# A minibinder at the surface of 4-carboxymuconolactone decarboxylase

The starting design is a helical minibinder of 82 residues that lays its first two helices against 4-carboxymuconolactone decarboxylase from Actinomycetota. All structures and binding effects here are computed, and would need experiments to confirm them.

Target sequence: MDGPVMRLPPLDESDLSEEQEALRRSVVGTRTGLGEDVWQRGPFGVWQHAAGVGQPSCDLGAAVRFGTQIPGDLREAAICTVGAFYKSKFEFAAHKAIGIAEGLSSAALDRLAKGESPGWTEGLDAVHRYTISLLEQHMVTEELHSEIVALLGHRGAVELVTTIGYYSLISLTLNAFDVQLPTDMTDPWPMR

Starting binder: MSKDDKDLIKKVKRLTKYLAGKDASQVALAAESPETSFLAKYGPPSKEAIKEIYKILKKAIKENPAIKLIKKAFEKEIKKAQ

Backbone model:
Amino acid sequence: MDGPVMRLPPLDESDLSEEQEALRRSVVGTRTGLGEDVWQRGPFGVWQHAAGVGQPSCDLGAAVRFGTQIPGDLREAAICTVGAFYKSKFEFAAHKAIGIAEGLSSAALDRLAKGESPGWTEGLDAVHRYTISLLEQHMVTEELHSEIVALLGHRGAVELVTTIGYYSLISLTLNAFDVQLPTDMTDPWPMR
Amino acid sequence: MSKDDKDLIKKVKRLTKYLAGKDASQVALAAESPETSFLAKYGPPSKEAIKEIYKILKKAIKENPAIKLIKKAFEKEIKKAQ
């Protein structure tokens, strides 16, 4: 074991407060069947230290992941763009795999991680430009807004913005607490 | 077989093809992501689609045994849909 998994002390299940235990059960109950320690990893591990904000953060995550109508490839394009913008190694690695399952090119995502154009067209290009505009320019033009409304409708535009905001929260959380990748995975941004 | 079933099968093929050459930690990270919850967007797949997905997973596991984690995640999703 090289160093701490994150910039927070480890928590023992036996020492959890009532609120922390409720969050742990919530996280474990919604996971897809990997190790029982999922509540200690990634952003969930961070949120265990502050269950009062952790539970609403998990709830918003569920709404973003399962309660939106955004096409999966467009959603993953936005999420990977956020991850690359913040250089969030944990988030980007997870969502690259999901993005490929949704039909995104591995090569396009690799370019995105390098700060290069992913080479996307049509809806993928519009979503990428929209996401970058919010993150870098802190606004979108009327024209770009209209492109997204034409593509996704008003509901989809709101869902997209909420998705971008949520994964920005995730990226900041992972970066602030230095959540580590497994040692056998390559960090795309080692000088960060 | 429905359009949703065909889309799900396609996504499983893409994911397992990508993961076939990846280390166990990378496969585990993908399997842990709630967004690999393919069923959340499609509803329960048909028996035919489940059979086809198991064929894909069994072949992929021969190439990379860590893909058992994806199969385990899929089985958990199937149980939740029932």

On binder helix 1, Lys11, Arg14, Leu15 and Tyr18 cover the target's mostly helical stretch from Lys96 to Gly103. On helix 2, Ser25 and Gln26 meet the target loop around Met185, Leu29 nestles against target Phe90, Ala93, Ala94 and Met185, and Glu35 pairs with target Arg65. From helix 4, Lys76 reaches target Thr32.

Every substitution is in the binder. Each mutant is compared with the reference, the best design so far, which changes only when a mutant improves on it.

## Helix 1 and the binder's loops

Is Y42K predicted to damage binding to the target?

It isn't; predicted binding improves, and Y42K enters the reference. Neither tyrosine nor lysine keeps a steady hold on the target from this loop position, so the contacts don't explain the gain.

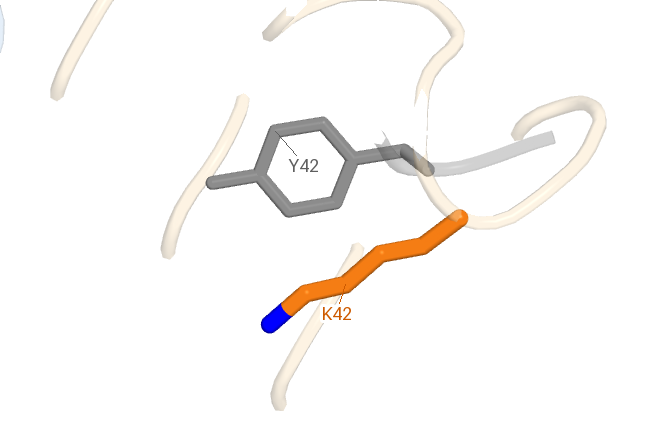
Y42K, with the old side chain gray and the new one orange; target residues, blue in the close-ups, are too distant to appear here. These views use one predicted model apiece and draw its polar contacts as dashes; the text follows the consensus of the predictions, so the two can differ.

Is the R14M/D23E mutant expected to bind worse?

Yes, far worse in the prediction. Binder Arg14 lies against target Ile100, Ala101 and Gly103 and hydrogen-bonds to the Ala101 backbone. Methionine cannot donate that bond and touches only Ala101. Binder Glu23, like the aspartate before it, puts a negative charge near target Asp184, and binder Ser33 loses target Ile98. The missing arginine is a plausible cause, though the substitutions are not separated.

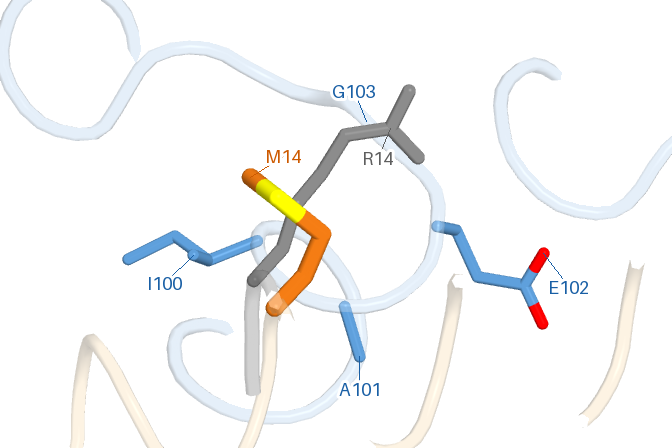
R14M beside target Ile100, Ala101, Glu102 and Gly103.

What is the expected binding outcome of K41Q?

Probably unchanged binding, so the reference keeps Lys41. That lysine only grazes target Arg65, Phe66 and Thr68, and glutamine makes no lasting contact, suggesting there is little to lose.

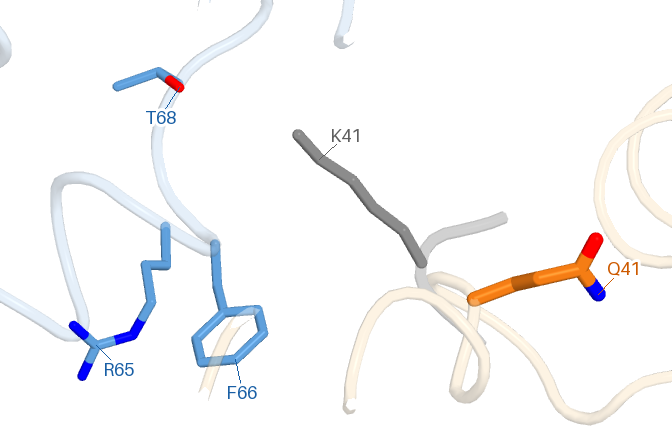
K41Q near target Arg65, Phe66 and Thr68.

## Along the target's helix and its Asp184 loop

Does R14H/L29Y damage modelled binding?

It does; predicted binding suffers badly, and the pair is dropped. The mutant cannot be placed reliably on the target. Histidine may be too short for binder Arg14's backbone bond, and tyrosine may crowd binder Leu29's hydrophobic seat by target Phe90 and Met185.

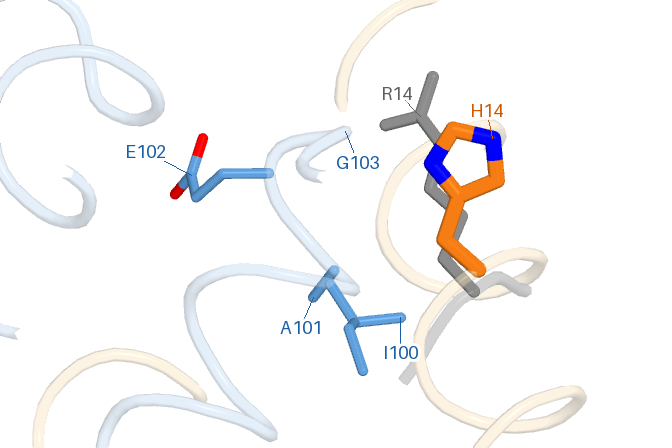
R14H with target Ile100 through Gly103.

Is S25L/E35Y likely to bind the target worse?

Yes, much worse by computation, and the reference stands. Binder Ser25 hydrogen-bonds to target Asp184 and touches Pro182 and Met185; leucine, lacking a hydroxyl, keeps only Pro182. Binder Glu35 rests on target Ile98 in this reference, while tyrosine finds no stable partner. Contacts from binder Leu29 to target Ala93 and binder Lys76 to target Thr32 also loosen.

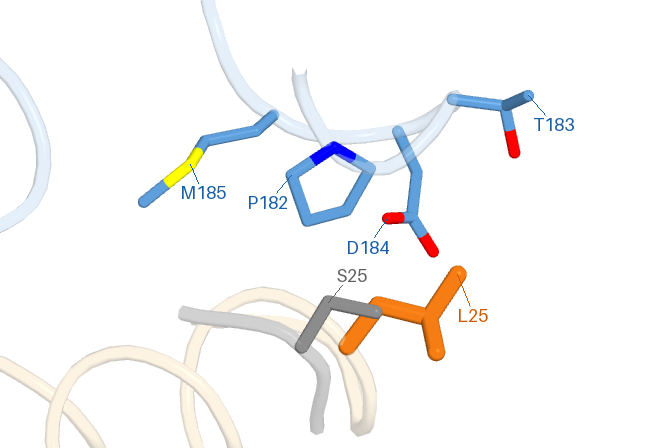
S25L against the target loop from Pro182 to Met185.

What is K11A expected to do to binding?

Probably diminish it greatly, so Lys11 stays. Alanine still touches target Ala101 but gives up both the packing and the salt bridge with target Glu102. As the only substitution, it suggests that a long, positive side chain matters here.

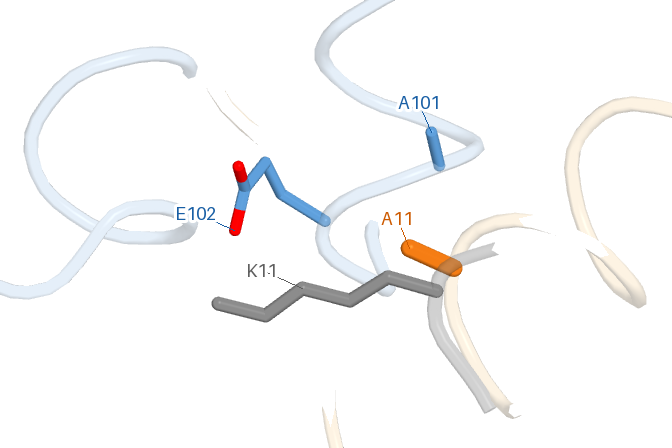
K11A opposite target Ala101 and Glu102.

Is K11I/L15W/L29M predicted to harm binding?

It is; computed binding falls steeply, no dependable bound arrangement emerges, and nothing is kept. Isoleucine cannot form the salt bridge to target Glu102, tryptophan may be too bulky where binder Leu15 meets target Ala97 and Ala101, and methionine reshapes the side chain facing target Phe90. Any of these could contribute.

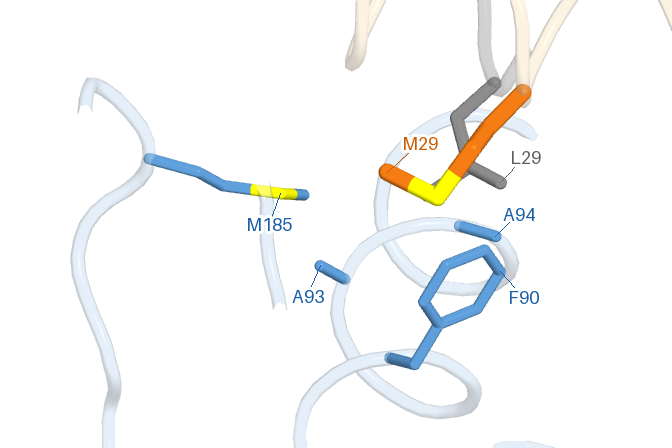
L29M among target Phe90, Ala93, Ala94 and Met185.

Is the Y18I/S33W/K76Y mutant expected to bind worse?

Yes, far worse as modelled, and it is set aside. In the reference, binder Tyr18 covers target Lys96, Ala97 and Ile100, binder Ser33 touches target Ile98, and binder Lys76 hydrogen-bonds to target Thr32. The mutant's placement is too uncertain to show which of these is disrupted.

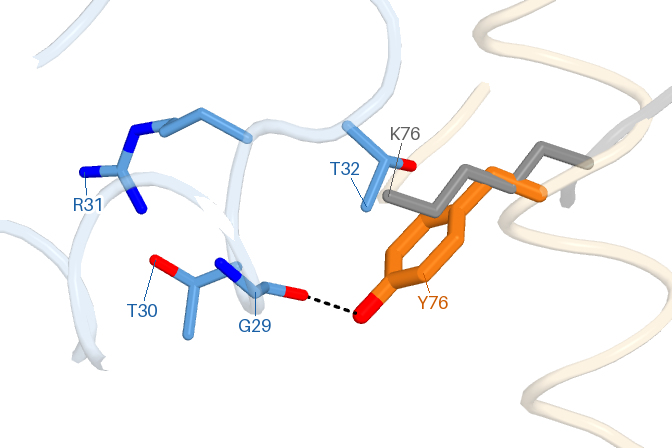
K76Y near target Gly29, Thr30, Arg31 and Thr32.

What is the expected binding outcome of D23G/Q26L/E63K?

Probably improved binding, and all three join the reference. Glycine removes a negative charge beside target Asp184, leucine gives target Met185 a nonpolar partner, and binder position 63 stays out of contact. The backbone of binder Ala24 now bonds to target Asp184, and binder Glu32 to the backbone of target Gly33, although packing on target Ala93 and Thr32 is reduced. Less repulsion and a better hydrophobic match may both help.

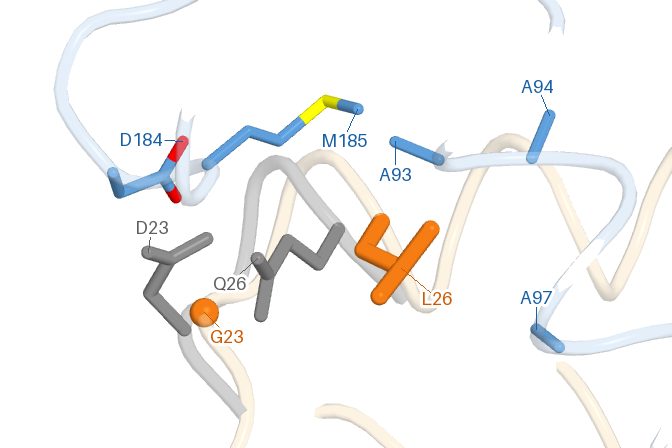
Q26L and D23G with target Ala93, Ala94, Ala97, Asp184 and Met185.

Does Y18F/L26D/K41L damage predicted binding?

It does, severely, so the reference holds. Binder Phe18 preserves the tyrosine's packing, while Leu41 loses a hydrogen bond that the lysine now makes to the backbone of target Thr68. Binder Asp26 still touches target Met185 and adds a bond to the Thr186 backbone, but its charge may be unwelcome beside a methionine in an acidic loop.

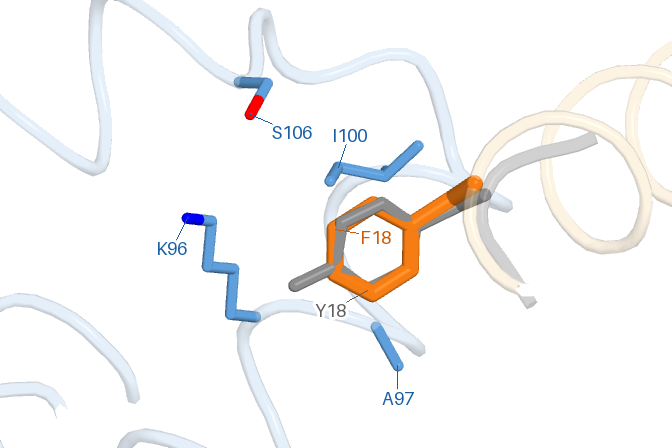
Y18F with target Lys96, Ala97, Ile100 and Ser106.

Is L19F/S25N likely to bind worse?

Yes, predicted binding is much weaker, and neither is retained. Binder Phe19 meets target Ala97 more fully than leucine does. Binder Asn25 still bonds to target Asp184, but lacks serine's additional backbone bond and its contact with target Met185. Contacts with target Thr32, Gly33 and Ile98 are lost too, so the larger side chains may unsettle the overall fit.

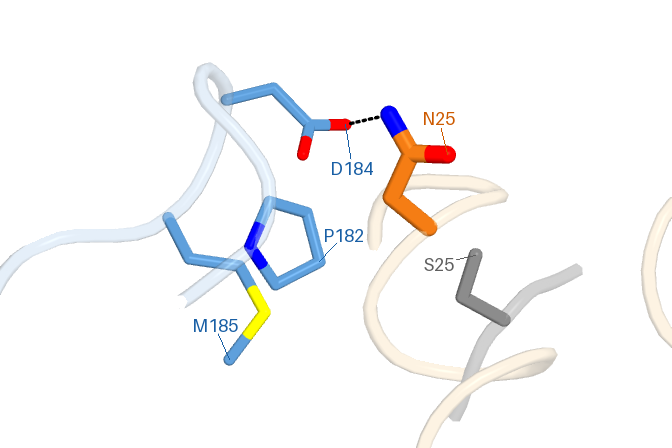
S25N beside target Pro182, Asp184 and Met185.

## Helix 2 and the surface around target Arg65 and Ile98

What is S33Y expected to do to binding?

Probably diminish it sharply, and Ser33 remains. The small serine sits against target Ile98, whereas the tyrosine mutant has no trustworthy docked position. The ring may be hard to accommodate among this reference's neighboring side chains.

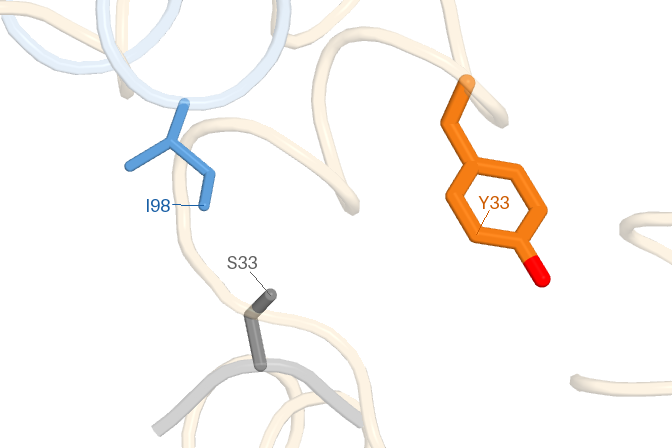
S33Y beside target Ile98, with the mutant laid onto the earlier design's pose.

Is L19E/E35D predicted to damage binding?

It is; modelled binding suffers greatly, and the pair is discarded. Binder Glu19 loses leucine's light touch on target Ala97, while binder Asp35 trades target Ile98 for a salt bridge to Arg65 and a hydrogen bond to His95. The binder shifts, reaching target Arg41 and Phe44 but breaking the backbone bonds from its Ala24 and Ser25 to target Asp184. The new contacts apparently fail to repay the losses.

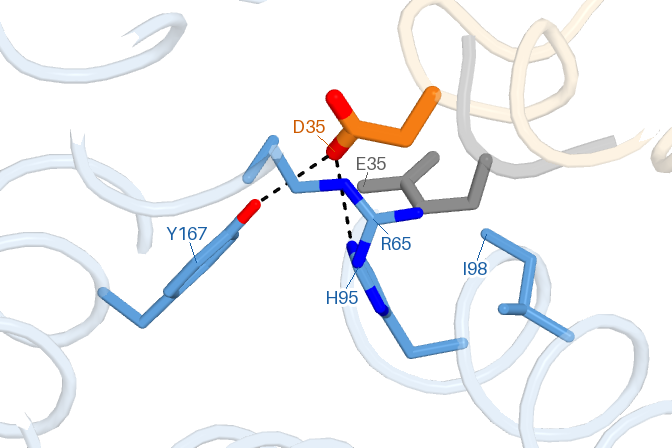
E35D with target Arg65, His95, Ile98 and Tyr167, the old binder laid onto the new pose.

Is the L39R/K41R mutant expected to bind worse?

No, better in the prediction, and it becomes the reference. Binder Arg39 lies against target Phe66, where leucine has no steady contact; arginine's flat, charged tip generally suits aromatic rings. Binder Arg41 gives up the bond to target Thr68. The new packing may explain the gain, but neither substitution is tested alone.

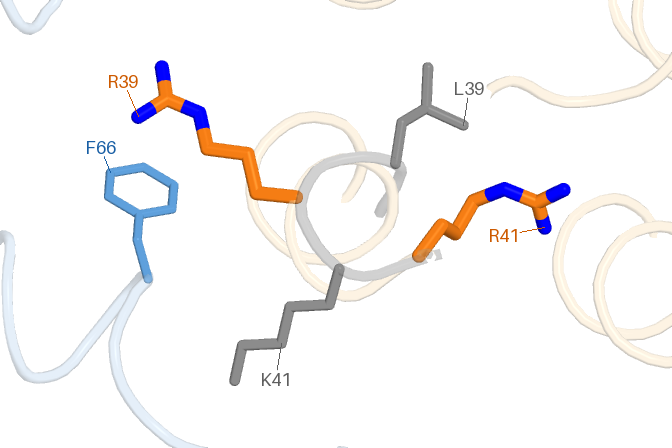
L39R and K41R with target Phe66, the old binder laid onto the new pose.

What is the expected binding outcome of E32R/E35K?

Probably much diminished binding, so both glutamates stay. Binder Glu32 now forms salt bridges with target Arg31 and Arg65, and binder Glu35 also pairs with Arg65. Reversing both charges leaves the binder without a well-defined position, plausibly through repulsion from those arginines.

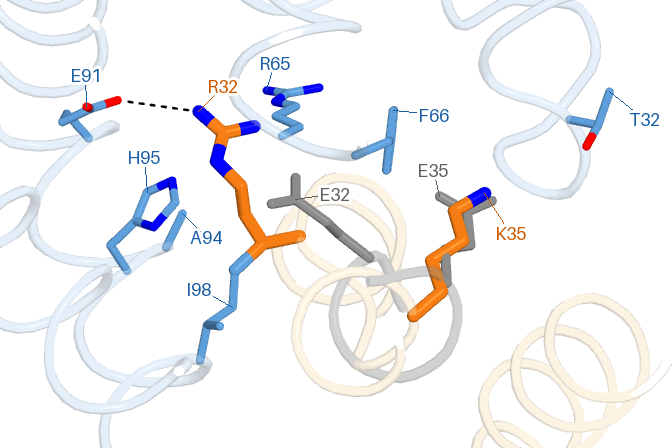
E32R and E35K amid target residues including Arg65, Phe66, His95 and Ile98.

Does R14L/G23K/E35K harm computed binding?

It does, heavily, and the reference is unchanged. Binder Leu14 only brushes the target, without arginine's bonds to the backbone of target Ile100 and Ala101. Binder Lys35 keeps target Phe66 but loses the Arg65 salt bridge, and binder Ser33 leaves target Ile98. New packing, from binder Lys23 to target Asp184 and binder Leu26 to target Ala93, seems insufficient to compensate.

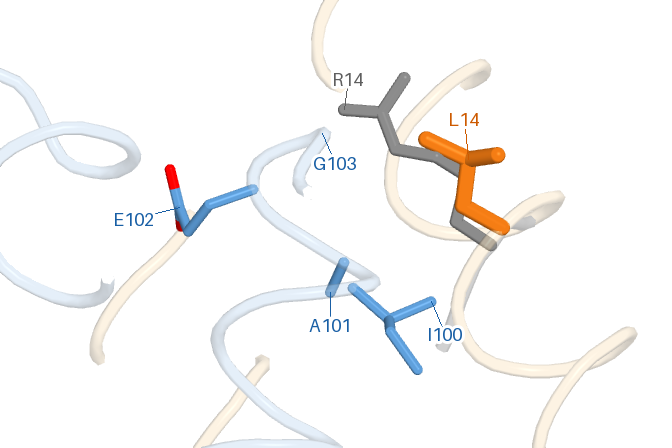
R14L next to target Ile100 through Gly103.

Is E32L likely to bind the target worse?

No, about equally by prediction, and Glu32 is retained. Leucine gives up the salt bridges but nestles against target Arg65, Phe66 and Ile98, while binder Thr36 gains contact with Phe66. Hydrophobic packing appears to offset the lost charge pairing.

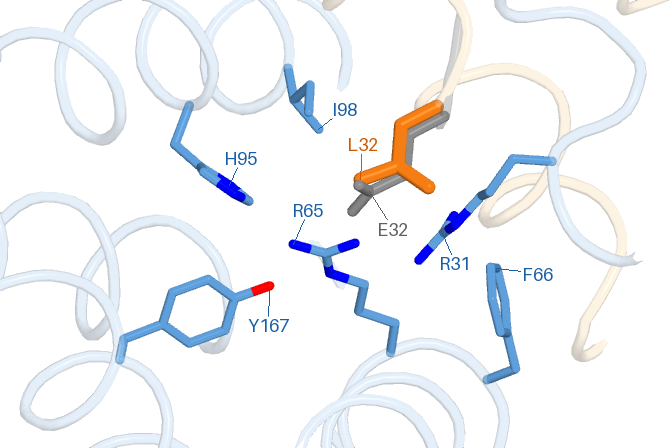
E32L among target residues including Arg31, Arg65, Phe66 and Ile98.

What is S33Y/S37D/K42N expected to do to binding?

Probably leave it unchanged, so none is adopted. Binder Tyr33 now spans target Ile98, Ala101 and Glu102 and hydrogen-bonds to Glu102. Binder Asp37 puts a like charge near that glutamate, perhaps cancelling a gain, and position 42 stays out of contact. The contrast with S33Y alone suggests that context matters, since both the reference and the accompanying substitutions differ.

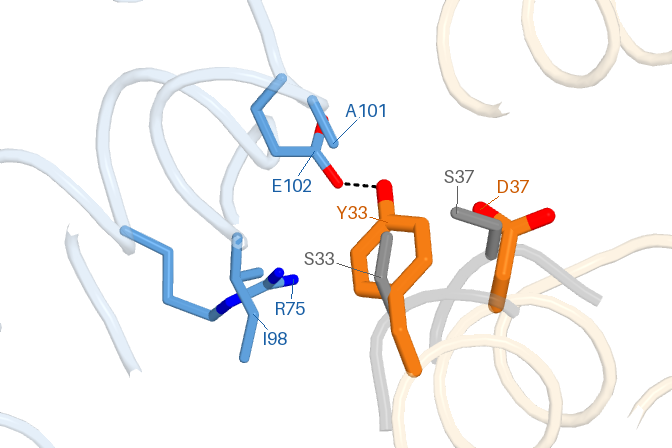
S33Y and S37D with target Arg75, Ile98, Ala101 and Glu102.

## The whole interface

The best design carries D23G, Q26L, L39R, K41R, Y42K and E63K. It is predicted to bind far better than the start, with a confidently modelled interface.

Final binder: MSKDDKDLIKKVKRLTKYLAGKGASLVALAAESPETSFRARKGPPSKEAIKEIYKILKKAIKKNPAIKLIKKAFEKEIKKAQ

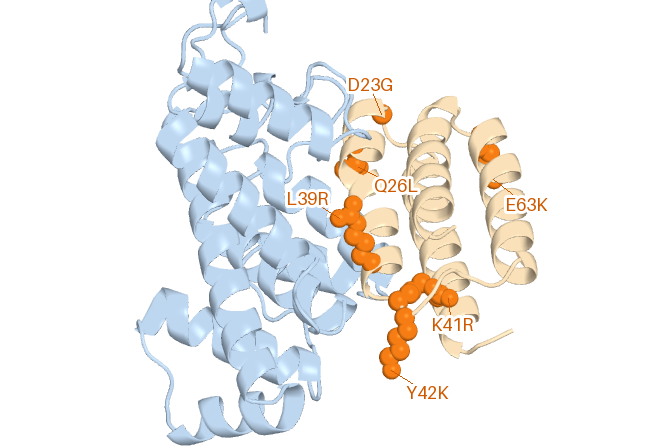
The final complex, with the target pale blue, the binder pale orange and side chains that differ from the start as orange spheres.

On binder helix 1, the predictions favor Lys11 for its salt bridge to target Glu102, and Arg14 for bonding to the target backbone at Ile100 and Ala101. Binder Leu15, Tyr18 and Leu29 cover the target's alanine-rich helix, and Lys76 bonds to target Thr32. Of these, only Lys11 is tested alone.

At the target's Asp184 loop, the predictions favor a binder with uncharged Gly23, small, hydrogen-bonding Ser25 and nonpolar Leu26, its backbone close enough to bond to Asp184. Near target Arg65 and Phe66, they favor binder Glu35 and Arg39, with either glutamate or leucine at position 32.

They argue against shortening the binder's basic side chains at 11 and 14, placing acids beside target Asp184, or facing target Arg65 with positive charges. Added bulk at binder positions 15, 25 and 29 appears only in mutants that fare poorly, and at 33 it is tolerated in just one setting.